Q: A phenylalanine stands out among the many acidic residues along one edge of this target, a DUF1102 domain-containing protein from Halapricum desulfuricans.

The target sequence is: MYRERTATRRTVLGAVGAATVAGTSGCTDILGGGEPVTVRWTLEEVGSDEPLTDGREQELDPGSYFSDGFEIVETTEVAYSIEVLEGPNVNVFVLDERNQDAFDDDEEFTAIEESISIGVSFTEHPGIELDPGTYALIILNGDGEPENA

The starting design, an 84-residue minibinder, is: RRARRWRQVLYVPVRSEEEREERAERVIEFAAHRSRRSIRDVEMVRVERRGRRQYYVRITYDDGEVLDAYVAVGRSPPSFRYLR

Here is the predicted structure of the unmutated complex.
């Protein structure tokens, strides 16, 4: 039986990273995980000719995350790749619907263990077998991470 | 196909309710600045989730792609604590 990691996340800062052209006022520049990041990622079903997400780019302020939602209608494998184009490393993992609610509310959550990439600037993650359900690939610019059990 | 796209959502933390509307507008400005695609439509709606008001921003680009963003108070620094 595969154990899932359980974690609670928190944002190191309350700052928002969308600086105006007139400068970065009012927000603290955050040491460690406190800089904006620009990521590019691909999400695909293994064996499919069409990716679910193909090289999408997104800037994430400190504490922000992107939720790339997908549905599995029959057991299959999905794979993802991540590349940080600018900024600090990111945490990446897959949550099912229930744990996405917990994550969104800054509560303890469990990620799918074999999906977890912590502190990465580049990865081509192998296929992850998922049963039918609703899931999200989470790309987080922050310090929260699941613990591997 | 056994896997298909669902919702793509950007989550943007803010420190206070006073900051919420301001940040939602800046998300729109950021999307316009970073994209080489033209923005066709922007929708901003106040929503309630678990008793808290959030701003939901939907940006539709001229190629039909959509970016959803939730701007919410109460997302303090992520917790380092993990359940063992």
């Amino acid at each position: 039986m595969y154990r899932e990691r359980t974690a609670t996340r928190r944002t190191v800062l309350g700052a928002v990273g969308a600086a105006t052209v007139a400068g970065t006022s009012g927000c603290t520049d955050i040491l460690g995980g406190g800089e904006p990041v620009t990521v590019r990622w691909t999400l695909e079903e293994v064996g499919s000719d069409e990716p679910l997400t193909d090289g999408r780019e997104q800037e994430l302020d400190p504490g922000s995350y992107f939720s790339d939602g997908f549905e599995i209608v029959e057991t299959t494998e999905v794979a993802y790749s991540i590349e940080v184009l600018e900024g600090p490393n990111v945490n990446v993992f897959v949550l099912d619907e229930r744990n996405q609610d917990a994550f969104d509310d800054d509560e303890e959550f469990t990620a799918i263990e074999e999906s977890i990439s912590i502190g990465v600037s580049f990865t081509e993650h192998p296929g992850i077998e998922l049963d039918p359900g609703t899931y999200a690939l989470i790309i987080l610019n922050g310090d929260g991470e699941p613990e591997n059990a | 196909r056994r896997a298909r796209r669902w919702r793509q959502v950007l989550y943007v933390p803010v420190r206070s309710e006073e900051e919420r509307e301001e940040r939602a507008e800046r998300v729109i400005e950021f999307a316009a600045h970073r994209s080489r695609r033209s923005i066709r439509d922007v929708e901003m709606v106040r929503v309630e989730r678990r008793g808290r008001r959030q701003y939901y921003v939907r940006i539709t680009y001229d190629d039909g792609e959509v970016l959803d963003a939730y701007v919410a108070v109460g997302r303090s620094p992520p917790s380092f604590r993990y359940l063992r």

How do they meet?

A: The structures and binding effects here are all computed, not measured. The binder's first strand pairs with the target's strand from Tyr65 to Glu71. That phenylalanine, target Phe66, touches binder Gln8, Leu10 and Leu67, and binder arginines meet nearby carboxylates. Each mutation is made in the parent, the best binder so far.

Q: Would swapping the parent for the Y82W design improve binding?

A: No, it is a predicted setback. Binder Tyr82, in the C-terminal loop, has no lasting target contact, and the tryptophan design cannot be placed reliably. The contacts offer no explanation.

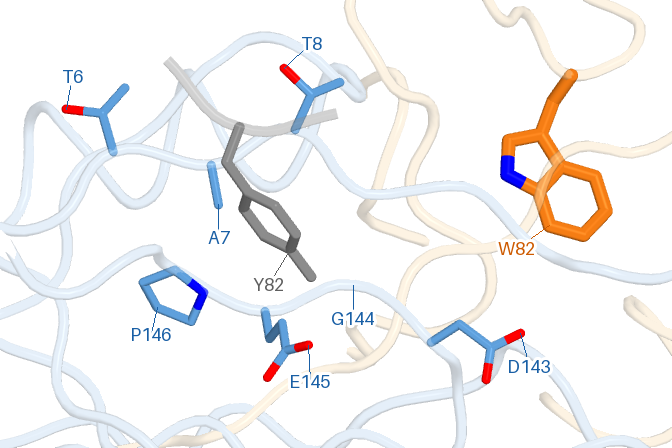
Y82W overlaid on the parent's pose near target Asp143, Glu145 and Pro146, with the old side chain gray, the new one orange and target residues blue. These views use one predicted model apiece and draw its polar contacts as dashes; a bond that most other predictions lack is treated as absent in the text.

Q: Does the design with V9N, R50F and R81M lose affinity?

A: Yes, the predicted loss is large, and its pose is uncertain. Binder Val9 pairs its backbone with target Ser67, while loop residue Arg50 forms salt bridges with target Asp105 and Glu107, which phenylalanine cannot do. Binder Arg81 has no steady partner. No single mutation can be blamed.

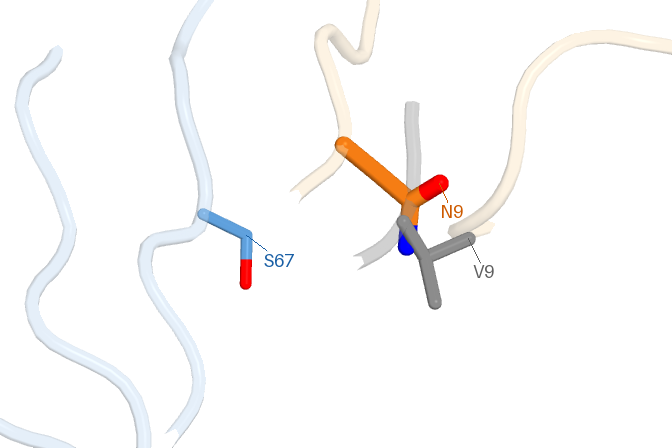
V9N beside target Ser67.

Q: Tell me what W6L does to affinity.

A: It raises predicted affinity. Binder Trp6, in the first strand, lies against target Gly69, Phe70 and Thr134. Leucine keeps the backbone hydrogen bond to Gly69 and trades Thr134 for Glu71. The pose shifts: binder Arg50 gains a salt bridge to target Asp101, and binder Phe80 and Tyr82 reach target Pro146 and Ala149. The smaller side chain may let the binder settle better. This design becomes the parent.

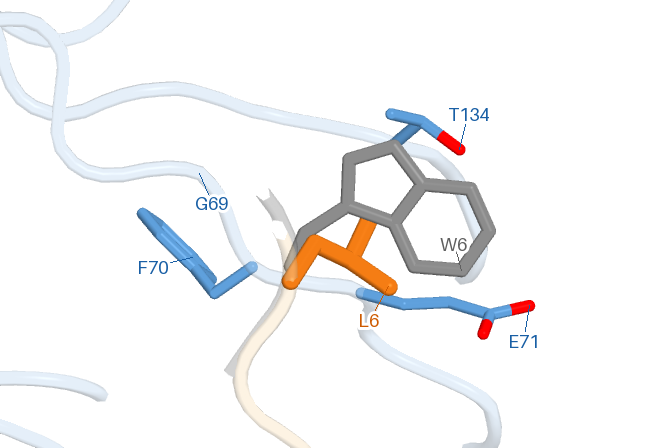
W6L with target Gly69, Phe70, Glu71 and Thr134.

Q: Is R15E a gain, a loss or neutral for binding?

A: A predicted loss. In the parent, binder loop residue Arg15 hydrogen-bonds to the backbone of target Thr28 and touches Leu31. Glutamate holds no steady contact, and the binder sits differently. Losing that hydrogen bond may matter in this pose.

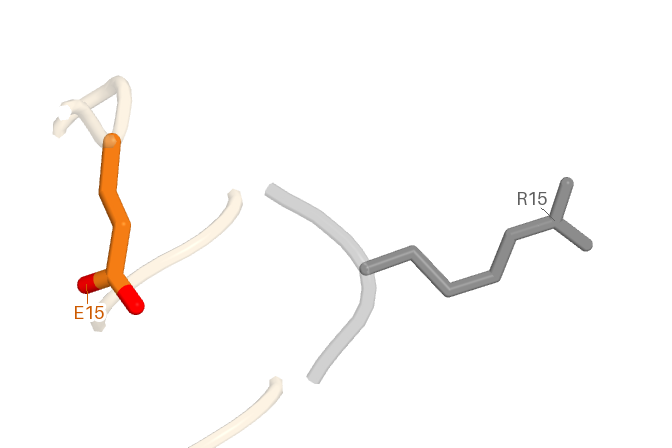
R15E with the parent overlaid on the new pose and no target residue close enough to draw.

Q: Does the design with A3R, R7N and V9L retain, exceed or fall short of the parent's binding?

A: It is predicted to fall far short, with no dependable placement. All three positions lie in the binder's first strand: Ala3 nestles against target Glu45 and Leu52, while Arg7 and Val9 bond through their backbones to target Gly69 and Ser67. Together the mutations may upset the strand pairing.

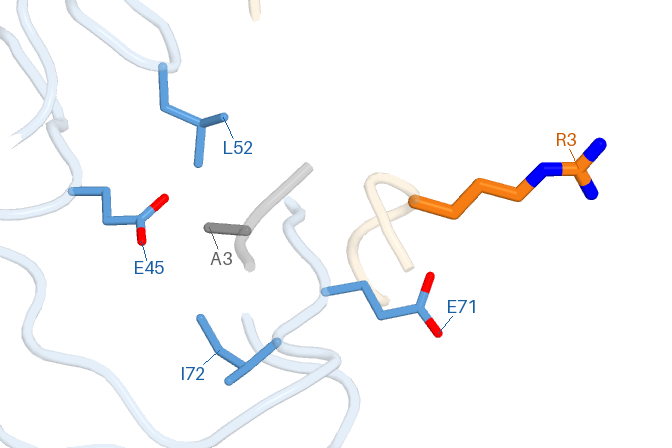
A3R overlaid on the parent's pose near target Glu45, Leu52, Glu71 and Ile72.

Q: Does Y11F hurt binding?

A: Yes, badly, by prediction, and the pose becomes uncertain. Binder Tyr11 pairs with and rests against target Tyr65, and hydrogen-bonds to target Asp104. Phenylalanine keeps the ring but lacks the hydroxyl, which suggests that a polar tip suits this acidic neighbourhood.

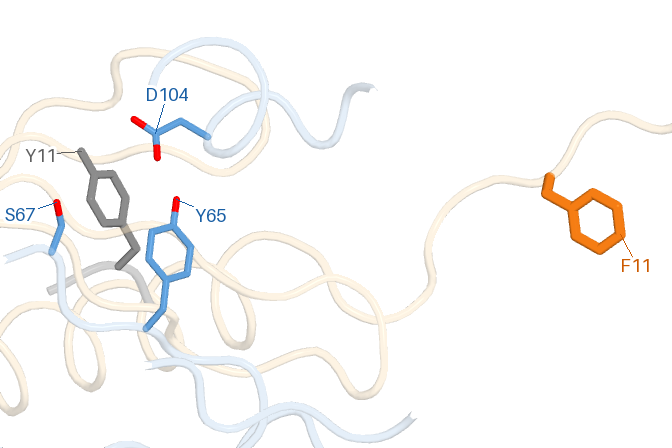
Y11F overlaid on the parent's pose near target Tyr65, Ser67 and Asp104.

Q: Would the R81P design be an improvement on the parent?

A: No, it is predicted to be a lateral change. In this parent, binder Arg81 forms salt bridges with target Glu108 and Glu147. Proline gives those up and lies against target Glu145, Pro146 and Glu147. The pose shifts and some contacts disappear, including binder Phe80 with target Phe93. The new packing may offset these losses. The parent stays.

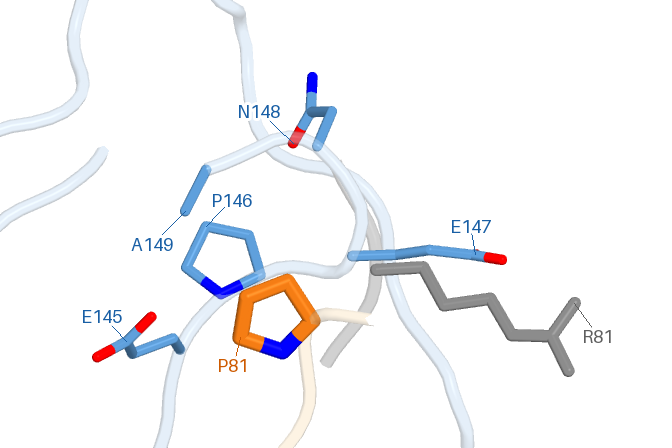
R81P near target Glu145, Pro146 and Glu147, with the parent overlaid on the new pose.

Q: Does the F80W design lose affinity?

A: Yes, it is predicted to lose a great deal, and no clear pose emerges. Binder Phe80, in the C-terminal loop, fills a hydrophobic patch made of target Phe93, Phe103, Phe109, Ile118, Leu140 and Pro146. Tryptophan's larger ring system may not fit there.

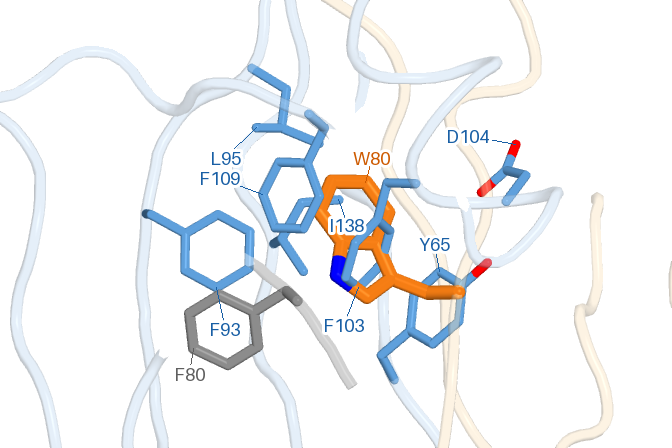
F80W overlaid on the parent's pose near target Tyr65, Phe93, Phe103 and Phe109.

Q: What does R81T do to affinity?

A: It sharply lowers predicted affinity, leaving the placement in doubt. Threonine cannot make the salt bridges to target Glu108 and Glu147, but neither can the tolerated proline, so charge alone is not the explanation. Proline may supply a loop shape or packing that threonine does not.

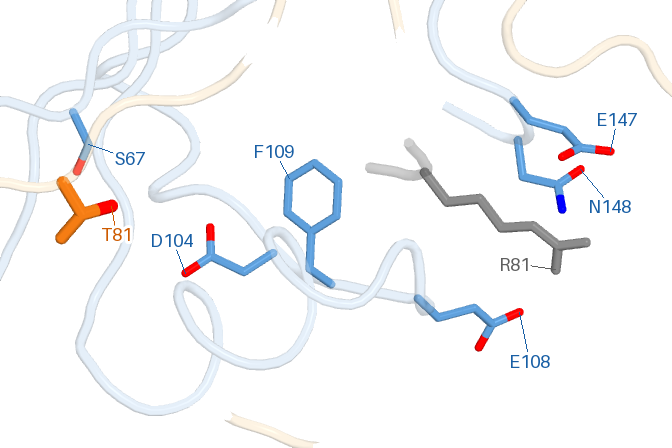
R81T overlaid on the parent's pose near target Glu108, Phe109 and Glu147.

Q: Label the design with A3V, V9Q and R23A as gain, loss or neutral.

A: A large predicted loss. Binder Val3 adds contacts with target Phe70 and Ile72, and Gln9 keeps the backbone bond to target Ser67. However, Ala23 in the binder's first helix drops the salt bridge to target Asp61. The pose shifts, and binder Phe30 and Arg50 lose target Glu59 and Asp101. Extra local packing does not rescue the combination.

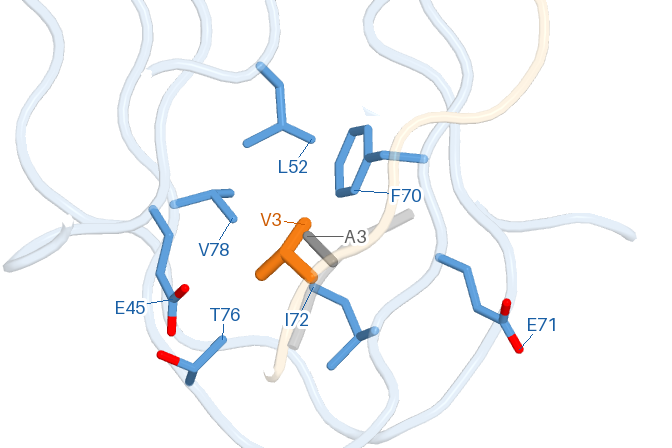
A3V with target Glu45, Leu52, Phe70 and Ile72.

Q: Does the R23M design match the parent's binding, exceed it or fall short?

A: It falls far short in the prediction, without a trustworthy pose. Methionine is long like arginine but uncharged, so it cannot form the salt bridge to target Asp61. With position 23 changed alone, that charge pair looks like an important anchor for the helix.

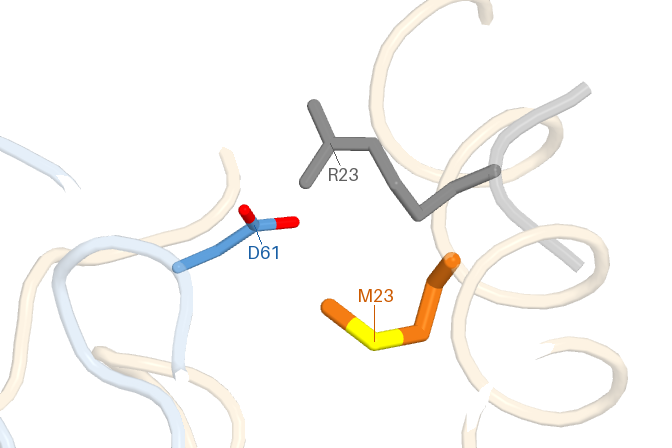
R23M overlaid on the parent's pose beside target Asp61.

Q: Do E22V, L67F and F80L together hurt binding?

A: Yes, heavy damage is predicted, and the pose is unresolved. Binder Glu22, in the first helix, only grazes target Val21. Binder Leu67, in the fourth strand, leans on target Phe66, and binder Phe80 occupies the hydrophobic patch. Resizing those two side chains could spoil either fit, but their effects cannot be separated.

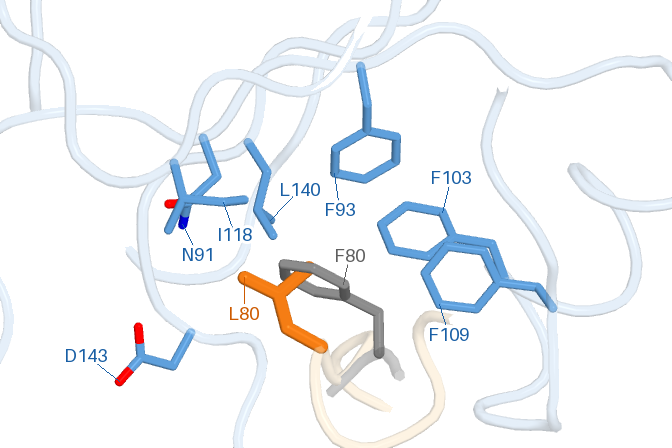
F80L with target Phe93, Phe103, Phe109, Ile118 and Leu140.

Q: Would replacing the parent with the L10S, E22R and E25D design improve binding?

A: No, it is a major predicted setback, with no reliable pose. Binder Leu10 lightly brushes target Gln58, Glu59, Leu60 and Tyr65, while helix residues Glu22 and Glu25 make little or no contact. Such sparse contacts do not explain the result, though serine might weaken the binder's first strand.

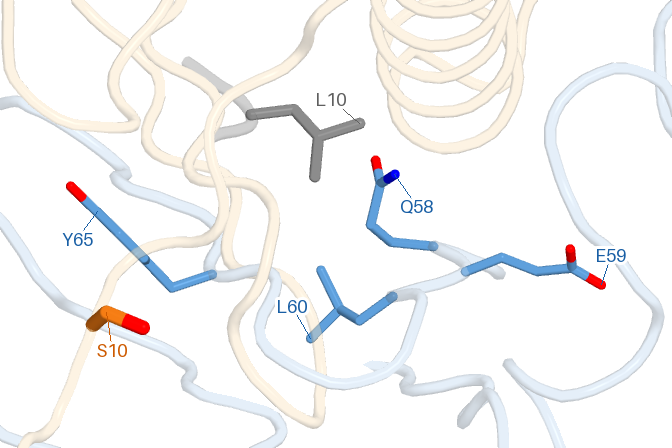
L10S overlaid on the parent's pose near target Gln58, Glu59, Leu60 and Tyr65.

Q: Is affinity lost with Y11F, E22K and R23N?

A: Yes, a steep loss is predicted, and the binder cannot be placed with confidence. The design removes both the hydroxyl of binder Tyr11, near target Asp104, and the charge facing target Asp61. Mutations at 11 and 23 are each costly alone, so this says little about binder Lys22.

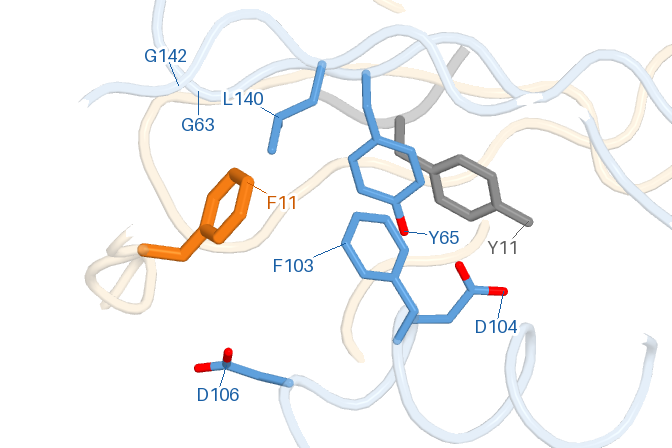
Y11F overlaid on the parent's pose near target Tyr65, Phe103 and Asp104.

Q: Tell me how R20M affects affinity.

A: Predicted affinity rises. Neither arginine nor methionine at this position in the binder's first helix steadily touches the target. The pose shifts, with binder Arg23 settling against target Asp61, while binder Arg50 and Tyr82 lose packing with target Asp105 and Ala149. The benefit is presumably indirect, and the contacts do not establish its cause. This is the new parent, carrying W6L and R20M.

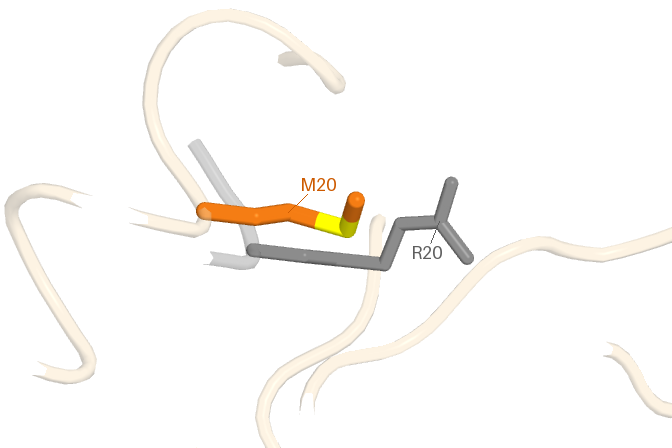
R20M, with no target residue close enough to draw.

Q: Is V9Q by itself a gain, a loss or neutral?

A: A large predicted loss, with an uncertain pose. Binder Val9 bonds to target Ser67 only through its backbone, as glutamine also can. Valine's branching at the beta carbon favors strands, however, and asparagine, leucine and glutamine all lack it. Valine may therefore hold the strand in shape for pairing, though only glutamine is tested alone.

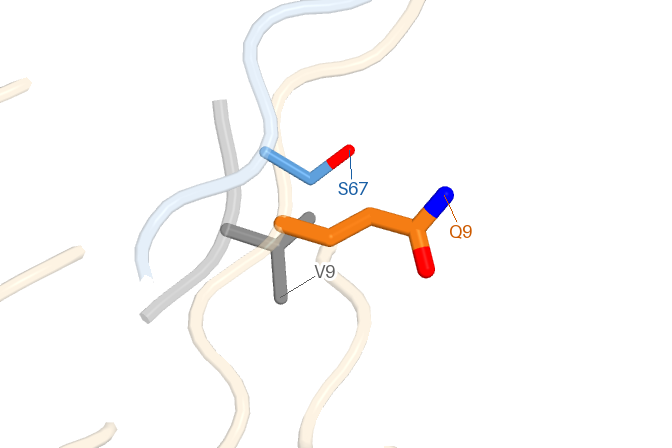
V9Q beside target Ser67.

Q: Does the design with A3V, E19L and P78S retain, exceed or fall short of the parent's binding?

A: It is expected to fall far short, and its placement is doubtful. Binder Glu19, in the helix, and Pro78, in the loop, have no steady target contacts. Binder Ala3 sits against target Glu45 and Leu52. Both designs containing A3V fare poorly, but each has other mutations, so the cause remains open.

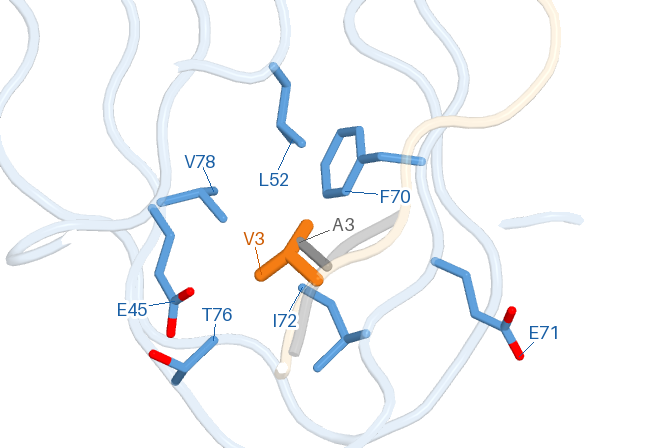
A3V with target Glu45, Leu52, Phe70 and Ile72.

Q: Do R2A, Y11N and R34Y hurt binding?

A: Yes, severely in the prediction, which yields no firm pose. Alanine cannot reproduce the salt bridge from binder Arg2 to target Glu45, and asparagine lacks the ring that binder Tyr11 lays against target Tyr65. Binder Arg34, in the helix, only skims target Glu57. The first two losses are plausible causes, but neither is isolated.

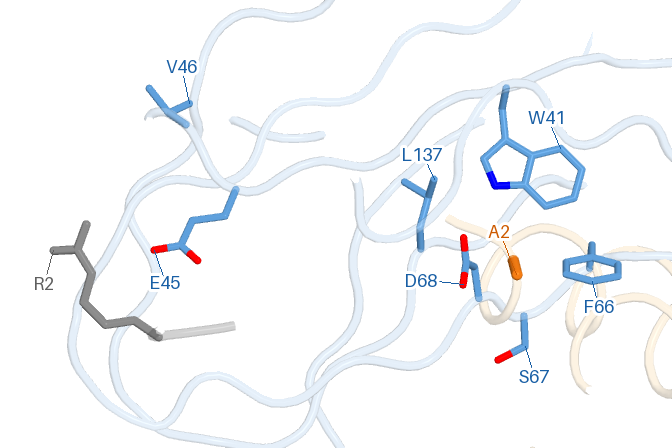
R2A overlaid on the parent's pose, with target residues including Trp41, Glu45 and Val46.

Q: Would swapping the parent for the design with R15E, P77K and S79A improve binding?

A: Yes, it is a predicted improvement, and it becomes the parent. Binder Pro77 and Ser79 have no steady target contacts. In the shifted pose, Lys77 makes backbone hydrogen bonds with target Gly63 and Asp143, lies along Tyr65, Phe103 and Leu140, and forms a salt bridge with Asp106. Lysine suits such a spot, with a greasy stem and a charged tip. Binder Ala79 pairs its backbone with target Glu147.

Binder Glu15 has no steady contact, but in the outgoing parent Arg15 only brushes target Thr28, Asp29 and Ile30, so there may be less to lose than before. The newly anchored loop probably helps, though no one mutation can take the credit.

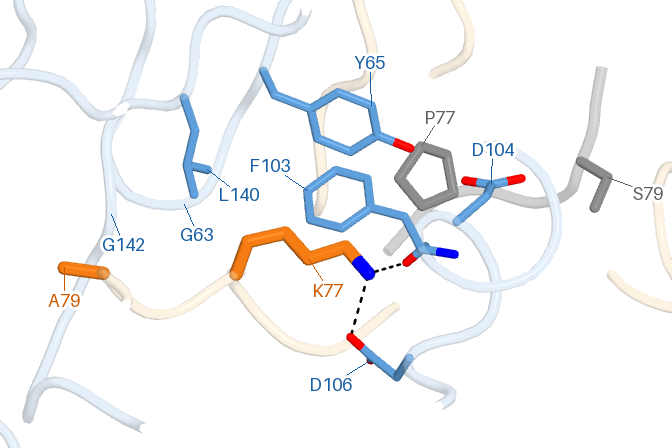
P77K and S79A near target Gly63, Tyr65, Phe103, Asp106 and Leu140, with the parent overlaid on the new pose.

Q: Which design is best overall?

A: The one carrying W6L, R15E, R20M, P77K and S79A. It is predicted to bind far better than the start, with a confidently modelled interface.

Its sequence is: RRARRLRQVLYVPVESEEEMEERAERVIEFAAHRSRRSIRDVEMVRVERRGRRQYYVRITYDDGEVLDAYVAVGRSKPAFRYLR

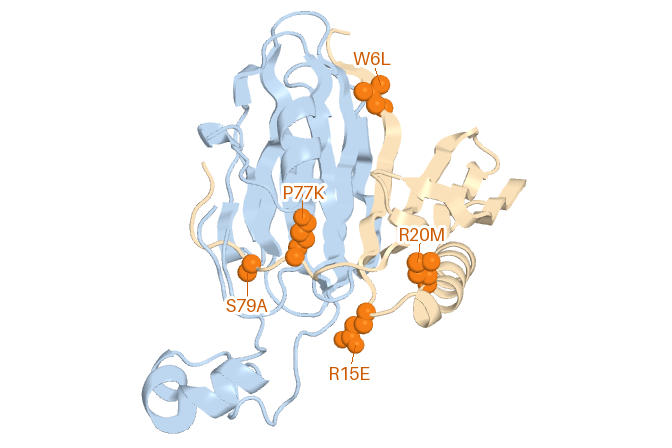
The final complex, with the target pale blue, the binder pale orange and side chains that differ from the start as orange spheres.

Q: What does this target want from a binder?

A: The predictions favor an intact strand, binder residues 2 to 11, running along the target's edge. They prefer leucine to tryptophan at 6, valine at 9 and tyrosine at 11, although that tyrosine's hydrogen bond to target Asp104 is absent from the final model. Binder Gln8, Leu10 and Leu67 cover target Phe66.

They also favor positive charges facing the target's carboxylates. The clearest case is binder Arg23 with target Asp61, and the final model adds support from binder Arg4, Arg26, Arg34, Arg49 and Arg50.

In the best design the binder's C-terminal loop forms a second anchor. Lys77 reaches target Asp106, the backbones of Ala79, Arg81 and Tyr82 pair with the target's tail, and Phe80 and Leu83 cover the hydrophobic patch around target Phe109.

The predictions argue against glutamine at 9, removing the hydroxyl at 11 or the charge at 23, tryptophan at 80 or 82, and threonine at 81.